# Substitutions in a minibinder against Arabidopsis FAD synthetase 1

The target is chloroplastic FAD synthetase 1 (RIBF1) from Arabidopsis thaliana. Its binding site combines hydrophobic side chains on helices with loops rich in aromatic and basic residues.

Target sequence: AEGLSPVAGGIVALGKFDALHIGHRELAIQAARIGTPYLLSFVGLAEVLGWKPRAPIVAKCDRKRVLSSWASYCGNIAPVEFEIEFASVRHLNPQQFVEKLSRELRVCGVVAGENYRFGYRASGDASELVRLCKDFGISAYIINSVMDKNQVSVNTEEEDSKSKERGQVSSTRVRHALAAGDVRYVTELLGRPHRVISRTRTQDLTSKRGRISLQTSSLLNLPPGNGVYKACSLIVGDKHPISCKVIVDTSNLYIETEEERFHNSDESQEFQLLGIEFG

Starting 81-residue minibinder: SPELRDLVQEYMELAEELRKLAKETGDELLKQAAEKISEAIDLLTRAYEIDGGDWELIDLVFEAMQLLDEAKRLIEQAVKT

All structures and effects described here come from computation, and none has been measured experimentally. Each variant is made from, and compared with, the baseline, meaning the best design so far.

## I58F

I58F is predicted to improve binding and becomes the baseline. On the binder's third helix, Ile58 rests against target Leu49 and Phe86. Phenylalanine keeps these partners and also reaches target Leu45, Val48 and Arg90, probably filling this largely hydrophobic patch better.

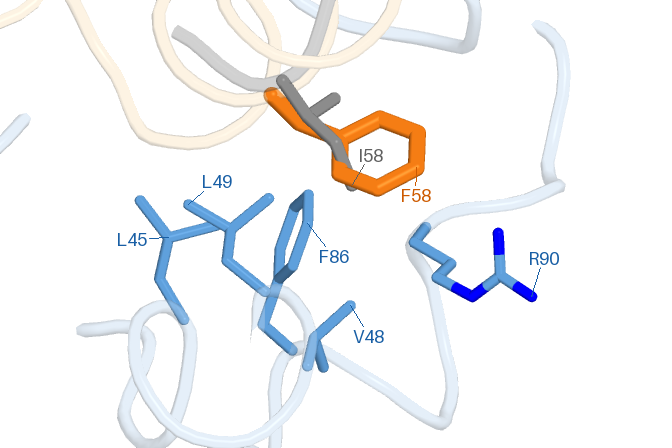
I58F beside target Leu45, Val48, Leu49, Phe86 and Arg90, with the old side chain gray, the new one orange and target residues blue. In every panel, a dashed line is a polar contact in that particular model; the description keeps to bonds found in a majority of the models.

## E56M

E56M underperforms in silico and is dropped. Binder Glu56, in the third helix, lies against target Arg117 and Ala122. An acid may suit that basic neighborhood better than methionine, but the variant cannot be placed reliably on the target, so its contacts are unknown.

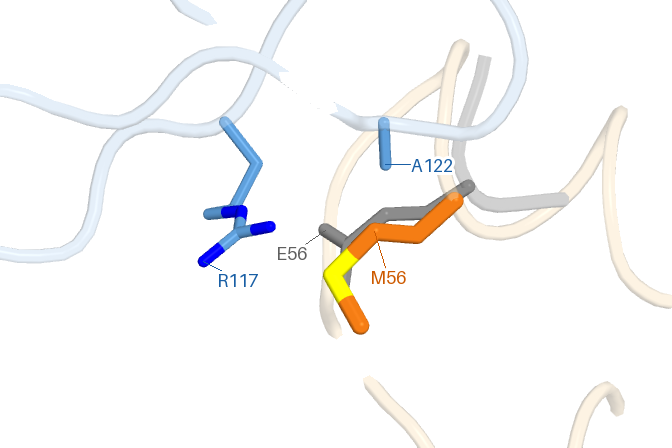
E56M with target Arg117 and Ala122.

## F58M

The F58M variant is predicted to bind slightly more tightly and is carried forward. Binder Met58 retains target Leu49, Phe86 and Arg90 while giving up Leu45 and Val48, so wider contact is not automatically better. Elsewhere, binder Pro2 gains a backbone hydrogen bond with target Lys52, which binder Glu3 also touches. A flexible side chain may let the binder settle more comfortably.

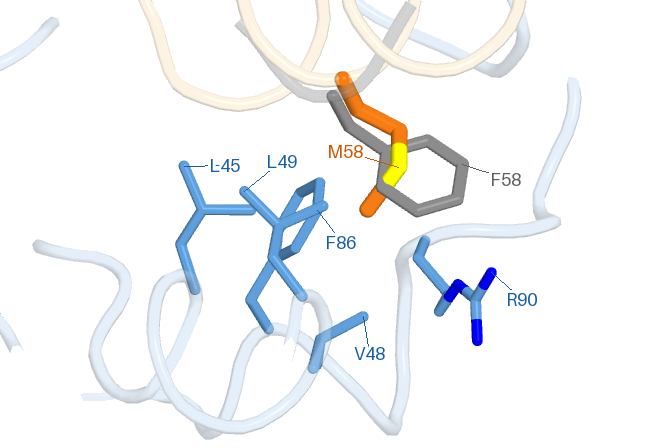
F58M among target Leu45, Val48, Leu49, Phe86 and Arg90.

## G52E + M58L

G52E + M58L leaves predicted binding about the same, and the baseline stands. In the binder loop before the third helix, Gly52 only grazes target Lys16, whereas Glu52 hydrogen-bonds to target Ser170 and Thr172. Binder Leu58 trades target Leu49 for Val48. Backbone hydrogen bonds from binder Pro2 and Glu49 disappear, possibly cancelling the gains.

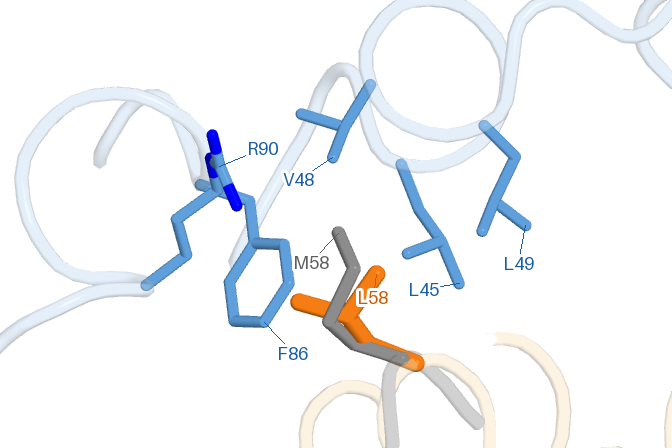
M58L among target Leu45, Val48, Leu49, Phe86 and Arg90.

## L7W + W55T

L7W + W55T is predicted to impair binding and is set aside. Binder Trp55, in the third helix, fills a target pocket lined by Phe42, Phe86, Val89, Phe97 and Phe118. The much smaller threonine meets only target Tyr116, and the binder sits differently. In its first helix, Trp7 engages target Leu49, Gly50 and Trp51, where leucine merely brushed Trp51. Emptying the aromatic pocket is the likelier cause, though neither substitution is tested alone.

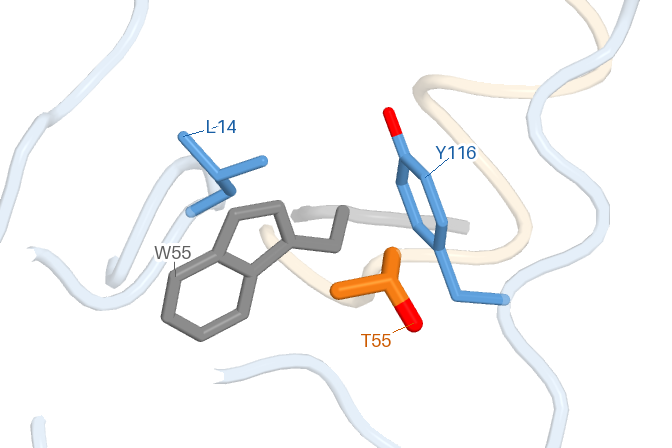
W55T with target Leu14 and Tyr116, the old binder overlaid on the new pose.

## M58F + F62Y

M58F + F62Y roughly matches the baseline in silico and is not adopted. Binder Phe58 regains target Leu45 and Val48. One helical turn along, binder Phe62 leans on target Arg121, while tyrosine only skims Tyr120. Binder Trp55 also loses target Phe97 and its hydrogen bond to the Arg90 backbone, which may offset the added packing.

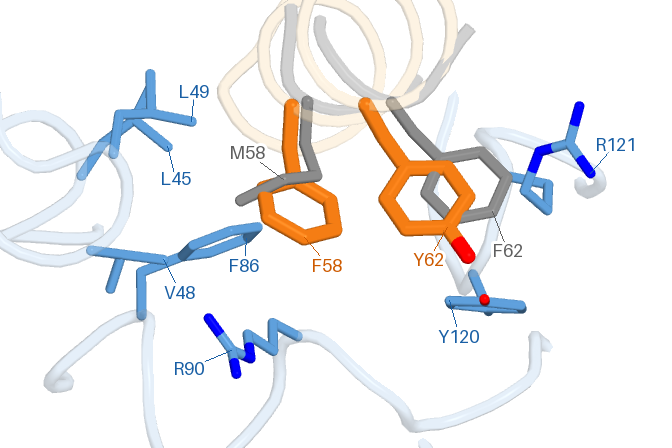
M58F + F62Y with target Leu45, Val48, Phe86, Tyr120 and Arg121.

## G53S + M58L

G53S + M58L slightly outperforms the baseline in silico and replaces it. Binder Gly53 has only marginal contact with target Lys16, but serine gives this loop position a hydrogen bond to the target Arg117 backbone. Binder Leu58 again exchanges target Leu49 for Val48. The new bond plausibly helps, although its effect is not isolated.

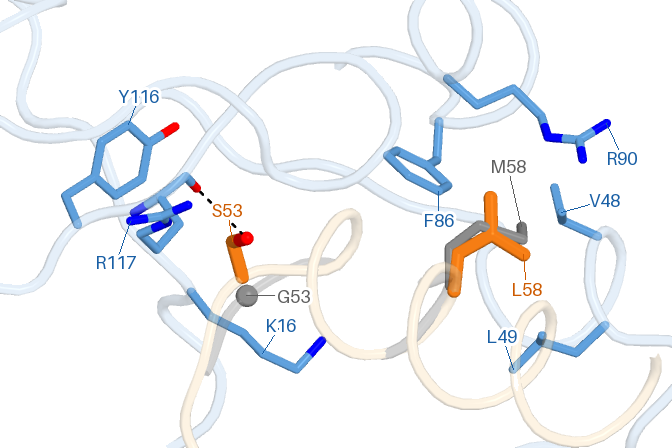
G53S + M58L with target Lys16, Val48, Leu49, Phe86 and Arg117.

## S53G + L58W

With S53G + L58W, the design is predicted to bind more weakly, so binder Ser53 and Leu58 stay. Glycine forfeits the bond to target Arg117, and binder Asp51 loses its bond to target Ser170. Tryptophan adds contact with target Leu45 and Leu49, yet may be too bulky to fit comfortably.

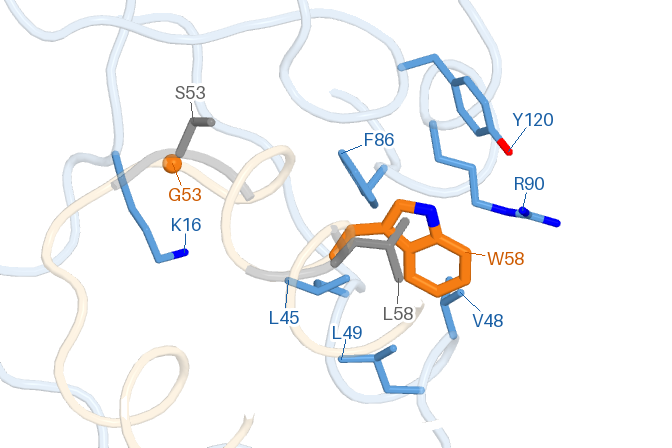
S53G + L58W with target Lys16, Leu45, Leu49, Phe86 and Arg90.

## S53G + L58F + F62E

Predicted binding is essentially unchanged by S53G + L58F + F62E, which is not retained. The bond to target Arg117 goes again, while binder Phe58 adds target Leu49 and Tyr120. Binder Glu62 hydrogen-bonds to that tyrosine, replacing phenylalanine's contact with target Arg121. Gains and losses appear to balance.

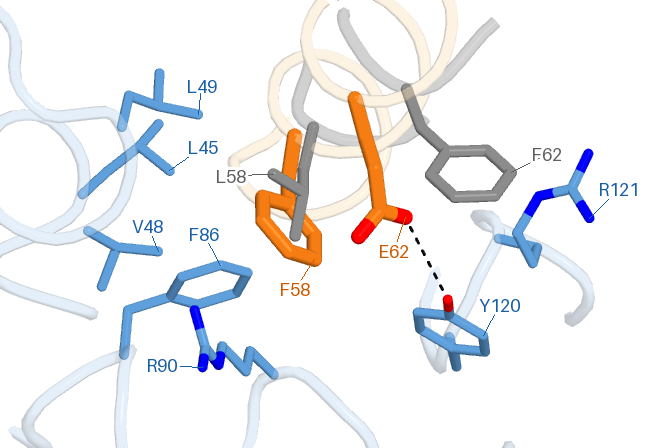
L58F + F62E with target Leu49, Phe86, Arg90, Tyr120 and Arg121.

## S53G + L57I

S53G + L57I is predicted to improve binding slightly, giving a new baseline. At position 57 of the binder's third helix, leucine and isoleucine both touch target Leu45. The bond to target Arg117 is lost and binder Asp54 regains target Phe42, as in the previous S53G variants. Isoleucine's shape may fit better, but the contacts do not explain the gain.

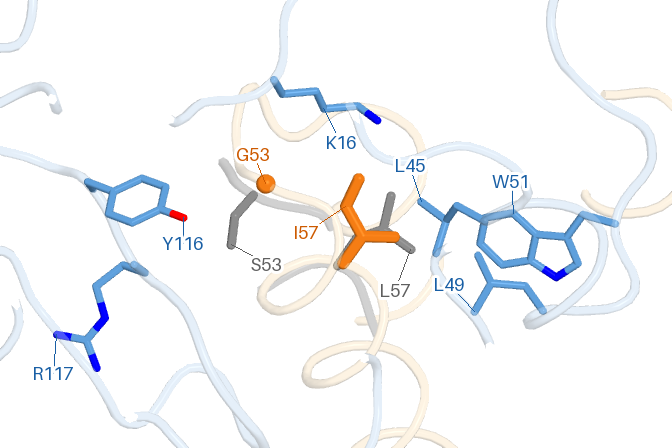
S53G + L57I with target Lys16, Leu45, Leu49 and Arg117.

## I57L + D59E

I57L + D59E underperforms in silico, so binder Ile57 and Asp59 remain. Either residue at 57 meets target Leu45, and either acid at 59, on the same helix, forms a salt bridge with target Arg121. Binder Asp51 loses a hydrogen bond to the target Thr172 backbone, while the binder's N-terminus gains contacts. These shifts offer no clear cause.

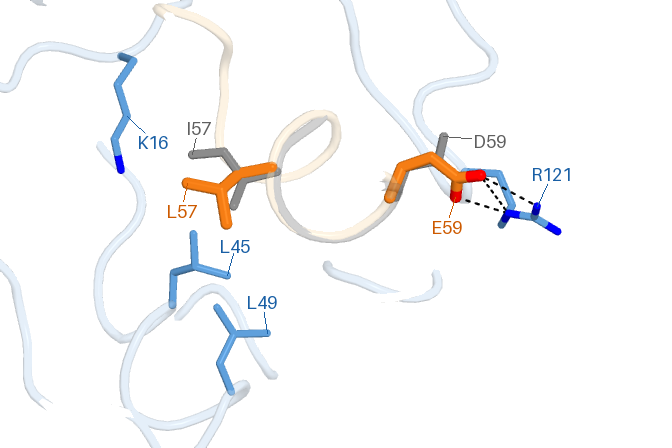
I57L + D59E with target Lys16, Leu45, Leu49 and Arg121.

## S1K + R46Q + F62M

The S1K + R46Q + F62M variant is predicted to bind more tightly and takes over as baseline. Binder Lys1, like serine before it, only brushes the target loop around Lys52. Position 46, in the binder's second helix, has no stable contact either way, and binder Met62 touches target Arg121 more lightly than phenylalanine. The benefit may be indirect: new hydrogen bonds join binder Pro2 to the target Lys52 backbone, binder Glu49 to target His176, and binder Trp55 to the target Val89 backbone.

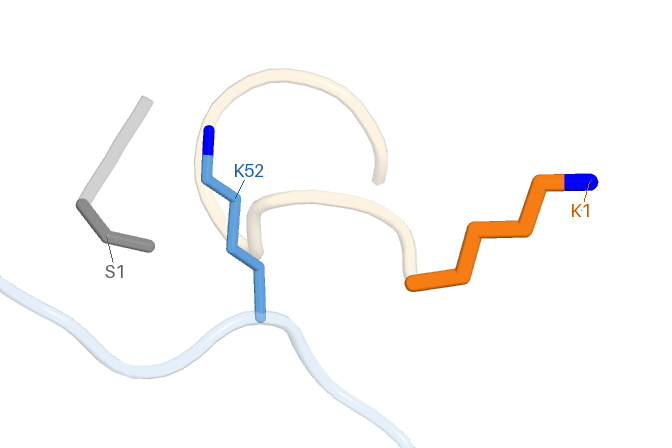
S1K near target Lys52, the old binder overlaid on the new pose.

## E3Q + Y48F + G52Y + W55M + I57W

E3Q + Y48F + G52Y + W55M + I57W is predicted to impair binding severely and is discarded. In the baseline, binder Glu3 pairs with target Lys52, binder Tyr48 contacts target Arg54, and binder Gly52 and Ile57 lie by target Lys16. The variant has no dependable modelled placement. Removing binder Trp55 from its pocket is a reasonable suspect, but any of these substitutions could contribute.

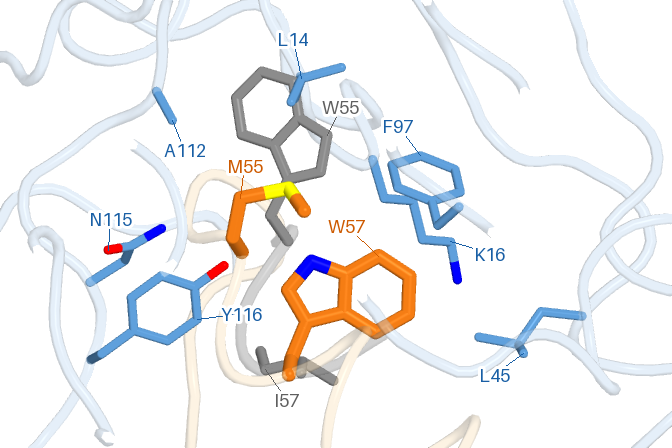
W55M + I57W with target Lys16, Leu45, Phe97 and Tyr116, the old binder overlaid on the new pose.

## E3S + D6E + Q46R + G53T + V61A

E3S + D6E + Q46R + G53T + V61A slightly outperforms the baseline in silico and is kept. Binder Thr53 restores the hydrogen bond to the target Arg117 backbone and nestles against Tyr116, consistent with threonine offering both a hydroxyl and a methyl group. Binder Ser3 still touches target Lys52 but loses the salt bridge. In the third helix, binder Ala61 keeps target Trp51 and gives up Leu49. Binder positions 6 and 46 make no lasting contact before or after. The new loop contacts may outweigh the losses, though no single substitution can be credited.

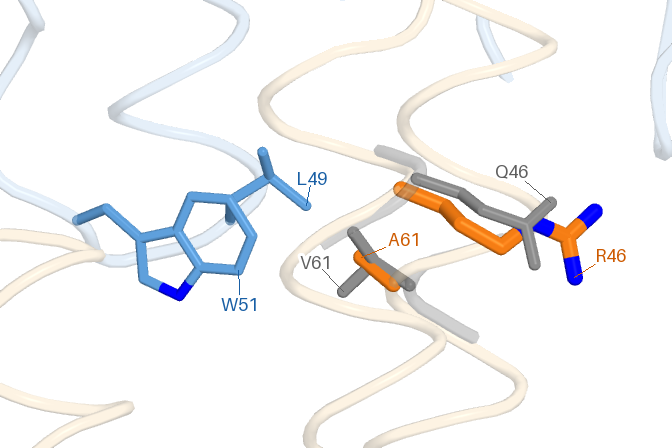
Q46R + V61A with target Leu49 and Trp51.

## S1K + E3S + D6E + G53T + L57I + I58L + V61A + F62M

That last variant, carrying these net substitutions, is the best overall and is predicted to bind far more tightly than the starting design.

Final sequence: KPSLRELVQEYMELAEELRKLAKETGDELLKQAAEKISEAIDLLTRAYEIDGTDWEILDLAMEAMQLLDEAKRLIEQAVKT

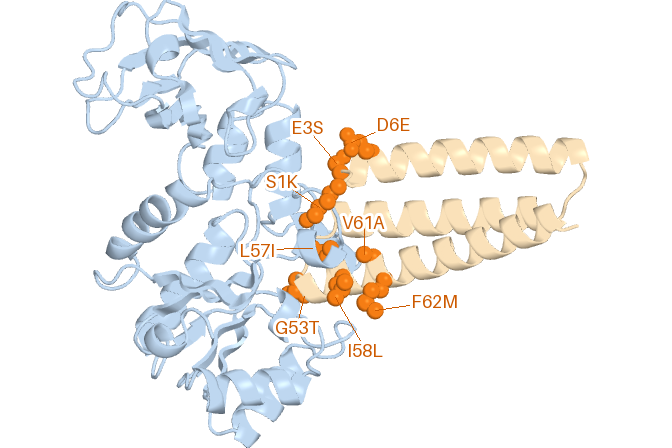
The final complex, with the target pale blue, the binder pale orange and side chains that differ from the start as orange spheres.

The predictions favor an interface centered on the binder's third helix, with Trp55 in the target's aromatic pocket. Beside it, they favor medium-sized hydrophobic residues: isoleucine at 57 against target Leu45, and leucine or methionine at 58 against target Phe86 and Arg90, with phenylalanine close behind. The binder's acidic Asp54, Glu56 and Asp59 complement target Lys16, Arg117 and Arg121, respectively.

Around this core, the best model surrounds target Trp51 with the binder's nonpolar Leu4, Leu7, Leu44, Ala61 and Met65, while binder Pro2, Tyr48, Glu49 and Asp51 supply hydrogen bonds. A small hydroxyl side chain at binder position 53 can reach the target backbone, although glycine is also tolerated.

The predictions argue against methionine at binder position 56. On the less direct evidence of combined substitutions, they also disfavor tryptophan at 58, glutamate at 59, and replacing Trp55 with a smaller side chain.